Reshaping an antibody Fv against the UPF0235 protein GX659_03485

The surface covered on GX659_03485, a bacterial UPF0235 protein, was a stretch of beta strands and their loops, bordered by a helix. Leucines and isoleucines lay exposed there among charged side chains.

Target sequence: MDLNFRKTSDGIVLNCRVTPRAKKSAIKGERLGVLQVALNAPPVDGKANEELIRLLSKSTGIPKSRILIIKGLAGRDKSVLFQGVTEKDLVFK

Starting Fv: VH: EVKLQESGPGLVAPSQSLSITCTVSGFSLENTDVNWVRQPPGKGLEWLGMIWDTGKLDYNSALKSRLSISKDNSKSQVFLKMNSLQTDDTARYYCARENPRNPGAYMGYWGQGTSVTVSS VL: DIELTQSPASLAVSLGQRATISCRASKSLYFTGHNYLFWYQQKPGQPPKLLIYLAKKRASGVPDRFWGSGSGTDFTLNIHPVEEEDAATYYCQHIYSDDLTFGAGTKLEIK

The predicted pose of the binder on its target:
């Protein structure tokens, strides 16, 4: 995937677009550098955000405690920080 | 070195439009969000909106119908337009960006601001 | 819509003492281990300067006599020891929604 990673001193930031209420949570690929994510969760009370963090942790092997939504808590477009990693460490499986 | 510099008209008549340019250097707008904030004389800070690195726009909901934010990545410029000015839109207008060393540190760098007076 | 209420509106503190400034949010700013609350300092005639991000983390170059505390809806900015250069207005801000709102400010004066 050709994701637009932003390098920072605390780790790597990337943008995602989430689609809630999916039948299955999955990473759907990339579009214009933005990670496309389907979530089996409603878009209410932080449930979609919790599922996003769970899926990203599972897909990368990075602990949930090092995955922070830094922008877009209320919307479908989100920025996510992966703390303490470099681009080479950030692989989606 | 990160720098932001606002440039605006100074004095504007009521009912007219305001256009302010934020010129940036030391970073790429393709990788950075930029926020707009205003401050009326003797009063507090009011967030106006932001443009994401991706071009996504968020606006202060109370002002959204009068605001337009855009950017030109190749010129390193962000633009604020506000329509239908009234005297209570008199303020200092700032642009600000996220600190790249501290992700989630919104508005870590600020311009000096430009003063706009709305007067008949 | 999230409202931020700062208190007090102003305070006067002697050099070397502690200043404590409060910010209360109408809705919890906590999500997954982080509080989305920010503190800014603004000296007269200057743009605001970021002091604290995510409630407790100091921005680059901010001395450790500034620290944030609190969680959920109740937050404080602490300054100890207070120095003459700390005379300023302090603002809290949230980024919980698409509307980024500032508190009304707290003016700190040095006796």
């Amino acid at each position: 995937m050709d994701l637009n990673f932003r390098k920072t001193s605390d780790g790597i930031v990337l943008n995602c677009r989430v689609t809630p209420r999916a039948k299955k949570s999955a990473i759907k690929g990339e579009r214009l550098g933005v990670l496309q994510v389907a979530l089996n969760a409603p878009p209410v009370d932080g449930k979609a955000n919790e599922e996003l963090i769970r899926l990203l942790s599972k897909s990368t092997g990075i602990p949930k405690s090092r995955i922070l939504i830094i922008k877009g808590l209320a919307g479908r477009d989100k920025s996510v920080l992966f703390q303490g990693v470099t681009e080479k460490d950030l692989v989606f499986k | 070195e990160v720098k932001l510099q606002e440039s605006g008209p100074g004095l504007v008549a009521p009912s007219q439009s305001l256009s302010i340019t934020c010129t940036v250097s030391g970073f790429s707008l393709e990788n950075t969000d930029v926020n707009w904030v205003r401050q009326p004389p003797g009063k507090g800070l009011e967030w106006l909106g932001m443009i994401w690195d991706t071009g996504k726009l968020d606006y202060n909901s109370a002002l959204k119908s009068r605001l337009s934010i855009s950017k030109d990545n190749s010129k390193s410029q962000v633009f604020l337009k506000m329509n239908s000015l009234q005297t209570d839109d008199t303020a200092r207008y700032y642009c600000a960006r996220e600190n790249p060393r501290n992700p989630g540190a919104y508005m870590g760098y600020w311009g000096q601001g430009t003063s706009v007076t709305v007067s008949s | 819509d999230i409202e931020l209420t700062q208190s007090p509106a102003s305070l006067a503190v002697s050099l070397g003492q502690r200043a404590t400034i409060s910010c209360r949010a109408s809705k919890s700013l906590y999500f997954t281990g982080h509080n989305y609350l920010f503190w800014y300092q603004q000296k007269p005639g200057q743009p605001p300067k970021l002091l604290i991000y995510l409630a407790k983390k100091r921005a680059s170059g901010v001395p450790d006599r500034f620290w944030g505390s609190g969680s959920g809806t109740d937050f404080t900015l602490n300054i100890h020891p207070v120095e003459e250069e700390d005379a300023a207005t302090y603002y809290c801000q949230h980024i919980y929604s698409d509307d980024l709102t500032f508190g009304a400010g707290t003016k700190l004066e040095i006796k």

All structures and binding effects here came from computation, not measurement. Numbering is sequential along each chain; antibody residues are marked heavy or light, and unmarked residues are the target's. Each trial was built on, and compared with, the best design so far, called the reference.

Trial 1 was heavy W52Y + heavy E98Q. The CDR-H2 tryptophan lay across K71, G72, D77 and K78, and the CDR-H3 glutamate formed a salt bridge with R6. Predicted binding was severely impaired. The variant could not be placed reliably, so I could only infer that shrinking the ring, removing the charge, or both were to blame.

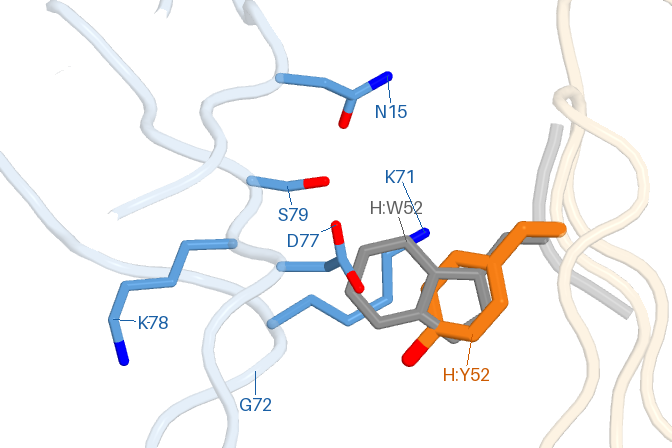
Heavy W52Y laid onto the earlier pose near K71, G72, D77 and K78, with the old side chain gray, the new one orange and target residues blue. In every panel, a dashed line is a polar contact in that particular model; the text counts only contacts that most of the models share.

Trial 2 made heavy T32K + heavy D33G in CDR-H1, where the threonine grazed R6 and the aspartate lay against K71 in a salt bridge. The modelled hold on the target became far looser, and no trustworthy pose emerged. Removing an acid and adding a lysine probably suited these basic neighbours poorly.

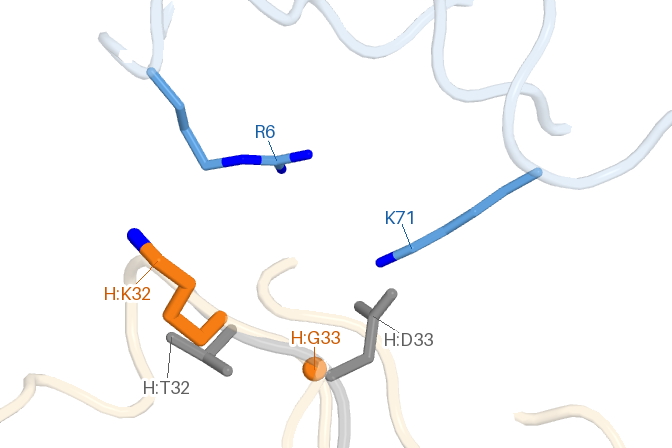
Heavy T32K + heavy D33G with R6 and K71.

Trial 3 combined heavy W52M + light Y36F. The tryptophan covered the K71 to K78 patch, while the CDR-L1 tyrosine touched L68, I69 and L73 and hydrogen-bonded to the I69 backbone. The pair gave a much worse predicted binder, of uncertain placement. Flexible methionine may have been a poor substitute for a broad indole, though the tyrosine hydroxyl disappeared too.

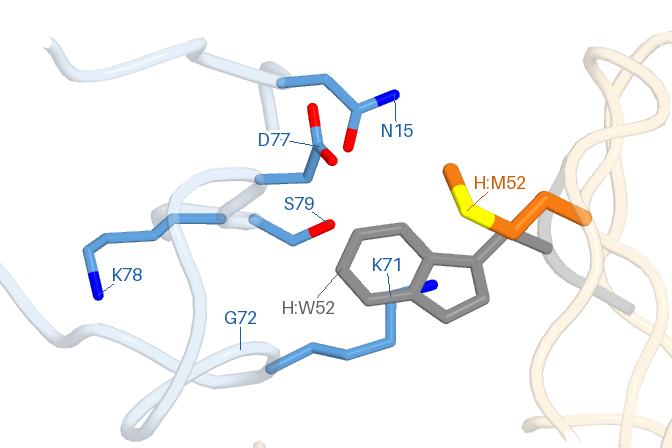
Heavy W52M laid onto the earlier pose near K71, G72, D77 and K78.

Trial 4 was heavy W52E + light H34T, replacing the same tryptophan and a CDR-L1 histidine resting on L68. The computed result was a large regression from the reference, again without a dependable pose. Glutamate would have put a negative charge near D77 and removed an aromatic face. Every trial that took away the indole fared badly, although each included a second replacement.

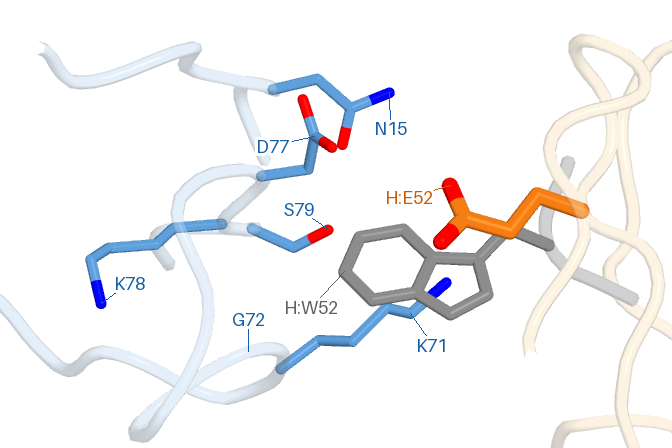
Heavy W52E with N15, K71, D77 and K78.

Trial 5 put heavy E98Y + heavy R101Y into CDR-H3. The glutamate had paired with R6, and the arginine had a backbone hydrogen bond to S9. With these in place, the Fv was predicted to underperform the reference. Heavy Y98 leaned on I70 and heavy Y101 on S9, while heavy P103 left T8 and light F31 left N49 and E50. Heavy D33 picked up a salt bridge to R6, apparently too little to offset the losses.

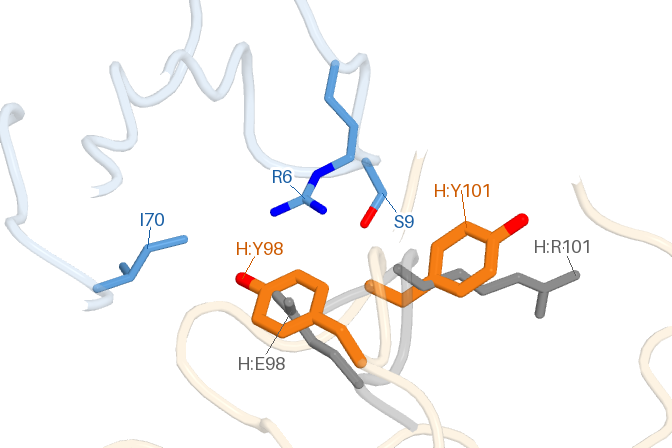
Heavy E98Y + heavy R101Y with R6, S9 and I70.

Trial 6 was heavy N31Q + heavy G104M. The CDR-H1 asparagine had a backbone hydrogen bond to R6, and the CDR-H3 glycine just reached I70. Predicted binding was greatly improved, and this became the reference. Methionine settled against I70, whereas glutamine only brushed F5 and R6, and some packing elsewhere on K71, D10 and I53 was lost. Filling the space beside hydrophobic I70 seemed the likeliest explanation, but the replacements were not separated.

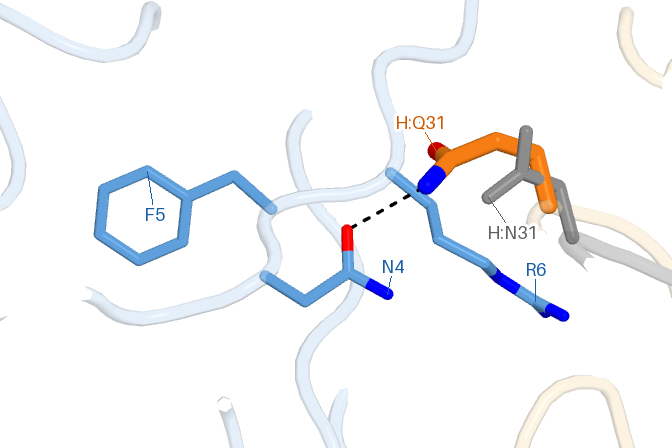
Heavy N31Q with N4, F5 and R6.

Trial 7 made heavy D53Q + heavy P103F. In the reference, the CDR-H2 aspartate formed a salt bridge with R6 and a hydrogen bond with N15, and the CDR-H3 proline nestled against T8, V13 and L81. The modelled hold was looser. Glutamine kept only glancing contact with N4, R6 and N15, and phenylalanine lay on I70 instead. Either the lost polar bonds or the vacated proline site could have accounted for it.

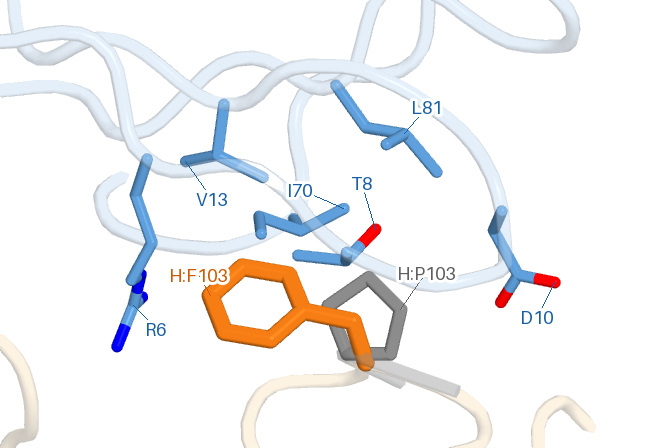
Heavy P103F with T8, V13, I70 and L81.

Trial 8, heavy R101S + heavy P103N, replaced the arginine bonded to S9 and the same proline. It gave a worse predicted binder. Serine preserved the backbone hydrogen bond, while asparagine touched V13 and I70 but not T8 or L81. I suspected that a polar, more flexible residue fitted this largely apolar spot less well than proline.

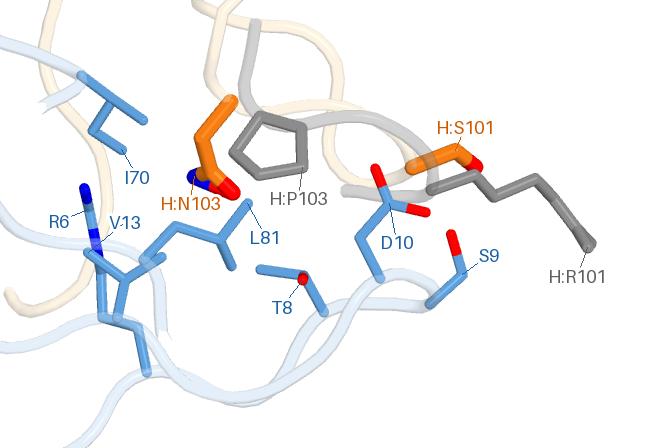
Heavy R101S + heavy P103N with T8, S9, V13, I70 and L81.

Trial 9 made light T32R + light Y36F in CDR-L1. The threonine sat against N49, E50 and I53 on the helix; the tyrosine bonded to the I69 backbone and touched L73. The computed result was an improvement on the reference, and both replacements were carried forward. Arginine lay along E50 and I53, formed a salt bridge with E50 and hydrogen-bonded to the K64 backbone, while phenylalanine contacted I70 and L73. Charge pairing and apolar packing may both have helped. Finding light Y36F acceptable here also cast suspicion on heavy W52M in trial 3.

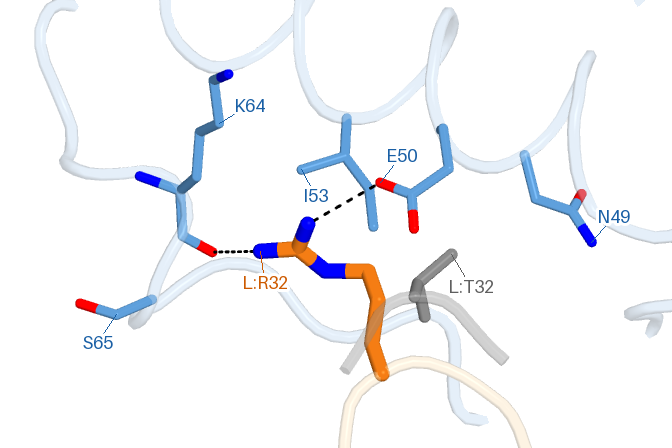
Light T32R with N49, E50, I53 and K64.

Trial 10 was heavy Y106H + light Y96N. The CDR-H3 tyrosine rested on K71, and the CDR-L3 tyrosine held L73 and A74 through packing and main-chain hydrogen bonds. With both replaced, the Fv was expected to fall short of the reference. Histidine found no lasting contact and asparagine merely skimmed L73 and A74, suggesting that the smaller, more polar side chains could not cover this region.

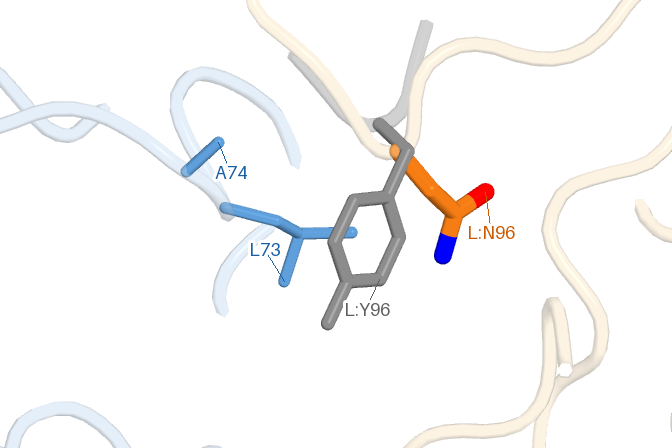
Light Y96N with L73 and A74.

Trial 11 paired heavy T54D + heavy Y106L. The CDR-H2 threonine touched N15 and V34, and the tyrosine lay on K71. Predicted binding was impaired. Aspartate hydrogen-bonded to N15 but left V34, leucine made no stable contact, and light Y96 lost its main-chain bonds. Like histidine, leucine failed to engage K71, which hinted that a large ring was needed alongside that lysine.

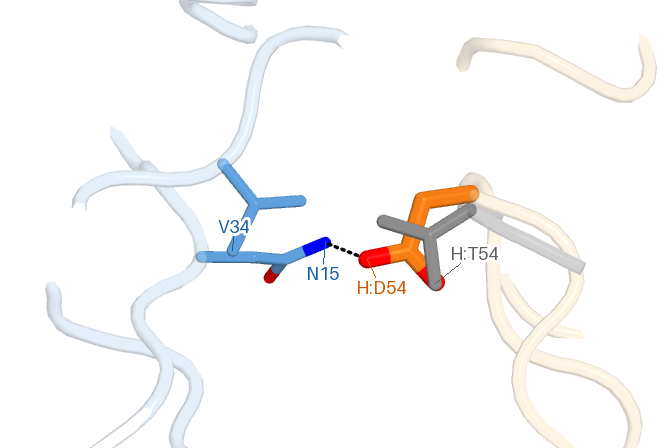
Heavy T54D with N15 and V34.

Trial 12 was light F36S + light I95K. The phenylalanine covered I70 and L73, and the CDR-L3 isoleucine lightly touched I70 and G72. The modelled hold became far looser. Neither new residue kept contact with the target, and heavy M104 came away from L81. Serine probably left the hydrophobic patch uncovered, and lysine may have brought an unpartnered charge beside it.

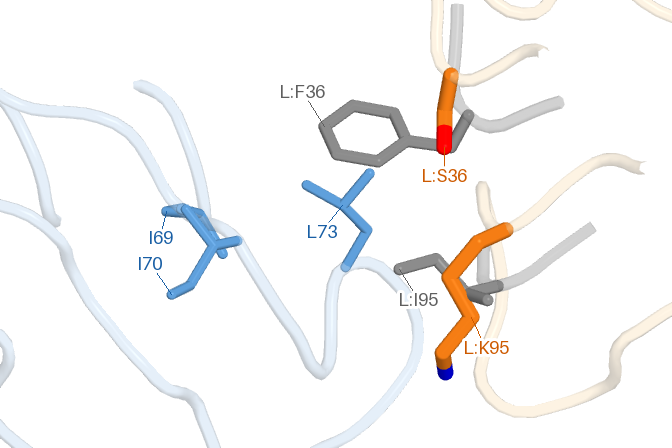
Light F36S + light I95K with I69, I70 and L73.

Trial 13 made heavy D53N + heavy P100V. The aspartate engaged R6 and N15, while the CDR-H3 proline grazed T8. This gave a better predicted binder, which became the reference. Asparagine kept the N15 hydrogen bond, unlike the longer glutamine earlier, but gave up the R6 salt bridge. Valine only brushed K7 and T8, so direct contacts hardly explained the gain. Neighbouring heavy R101 added a main-chain bond to S9, perhaps because removing the proline let the loop adjust.

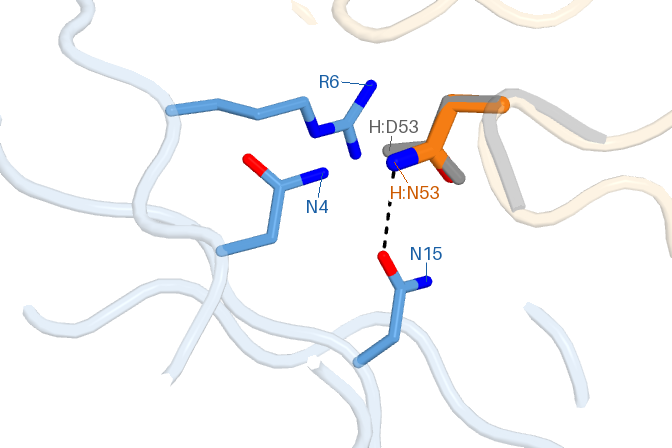
Heavy D53N with N4, R6 and N15.

Trial 14 put heavy T54D + heavy D58H into CDR-H2. The threonine rested on N15 and V34, and the aspartate had no persistent target contact. The computed result was essentially no change from the reference, which was retained. Heavy D54 bonded to N15 while touching V34, and heavy H58 bonded to D77, but heavy K56 came close to R17, where repulsion may have cancelled any gain. This tolerance of heavy T54D pointed toward heavy Y106L as the problem in trial 11.

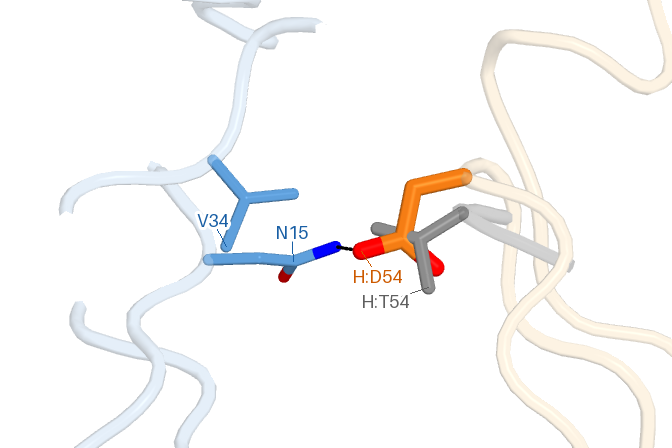
Heavy T54D with N15 and V34.

Trial 15 was heavy P103N + light D98N. The proline now sat against T8 and I70, and the CDR-L3 aspartate skirted G72 and G75. With these in place, the Fv was predicted to underperform the reference by a wide margin. Heavy N103 hydrogen-bonded to D10 and Q83 and touched L68 and L81, while light N98 bonded to the D77 backbone. However, heavy R101 lost its bonds to S9 and heavy M104 lost L81. The new contacts seemed to come at the expense of a CDR-H3 shape that proline had supported.

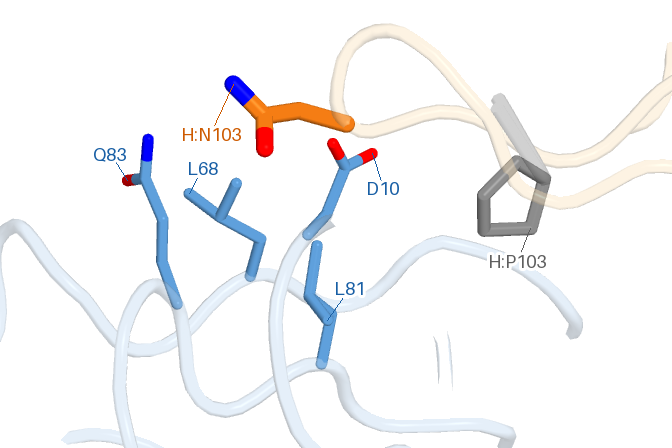
Heavy P103N, with the old binder laid onto the new pose, near D10, L68, L81 and Q83.

The best design overall came from trial 13 and carried heavy N31Q + D53N + P100V + G104M with light T32R + Y36F. Its interface was modelled with confidence, and it was predicted to bind far better than the starting Fv.

Final Fv: VH: EVKLQESGPGLVAPSQSLSITCTVSGFSLEQTDVNWVRQPPGKGLEWLGMIWNTGKLDYNSALKSRLSISKDNSKSQVFLKMNSLQTDDTARYYCARENVRNPMAYMGYWGQGTSVTVSS VL: DIELTQSPASLAVSLGQRATISCRASKSLYFRGHNFLFWYQQKPGQPPKLLIYLAKKRASGVPDRFWGSGSGTDFTLNIHPVEEEDAATYYCQHIYSDDLTFGAGTKLEIK

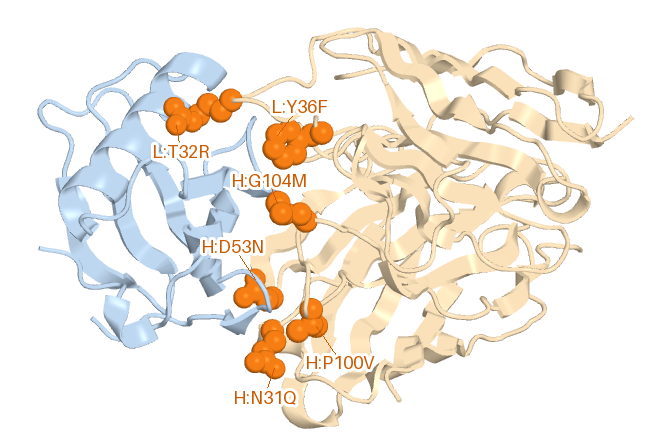
The whole final complex, with the target pale blue, the binder pale orange and side chains that differ from the start as orange spheres.

Since replacements always came in pairs, the preferences at single positions remained inferences. The predictions favored apolar cover over I70, L73 and L81, supplied by heavy M104 and light F36, with proline at heavy 103 shaping the loop. They favored large aromatics at heavy 52 and heavy 106 around K71, and at light 96 against L73 and A74. The best model met charges with their opposites: heavy D33 with K71, heavy E98 with R6, and light R32 with E50, beside light F31 on the helix. At heavy 53, a short hydrogen-bonding partner for N15 sufficed, and heavy R101 held S9 through backbone bonds. The predictions argued against shrinking those aromatics, removing the acids at heavy 33 and 98, putting polar or charged side chains on the hydrophobic patch, or trading heavy P103 for extra hydrogen bonds.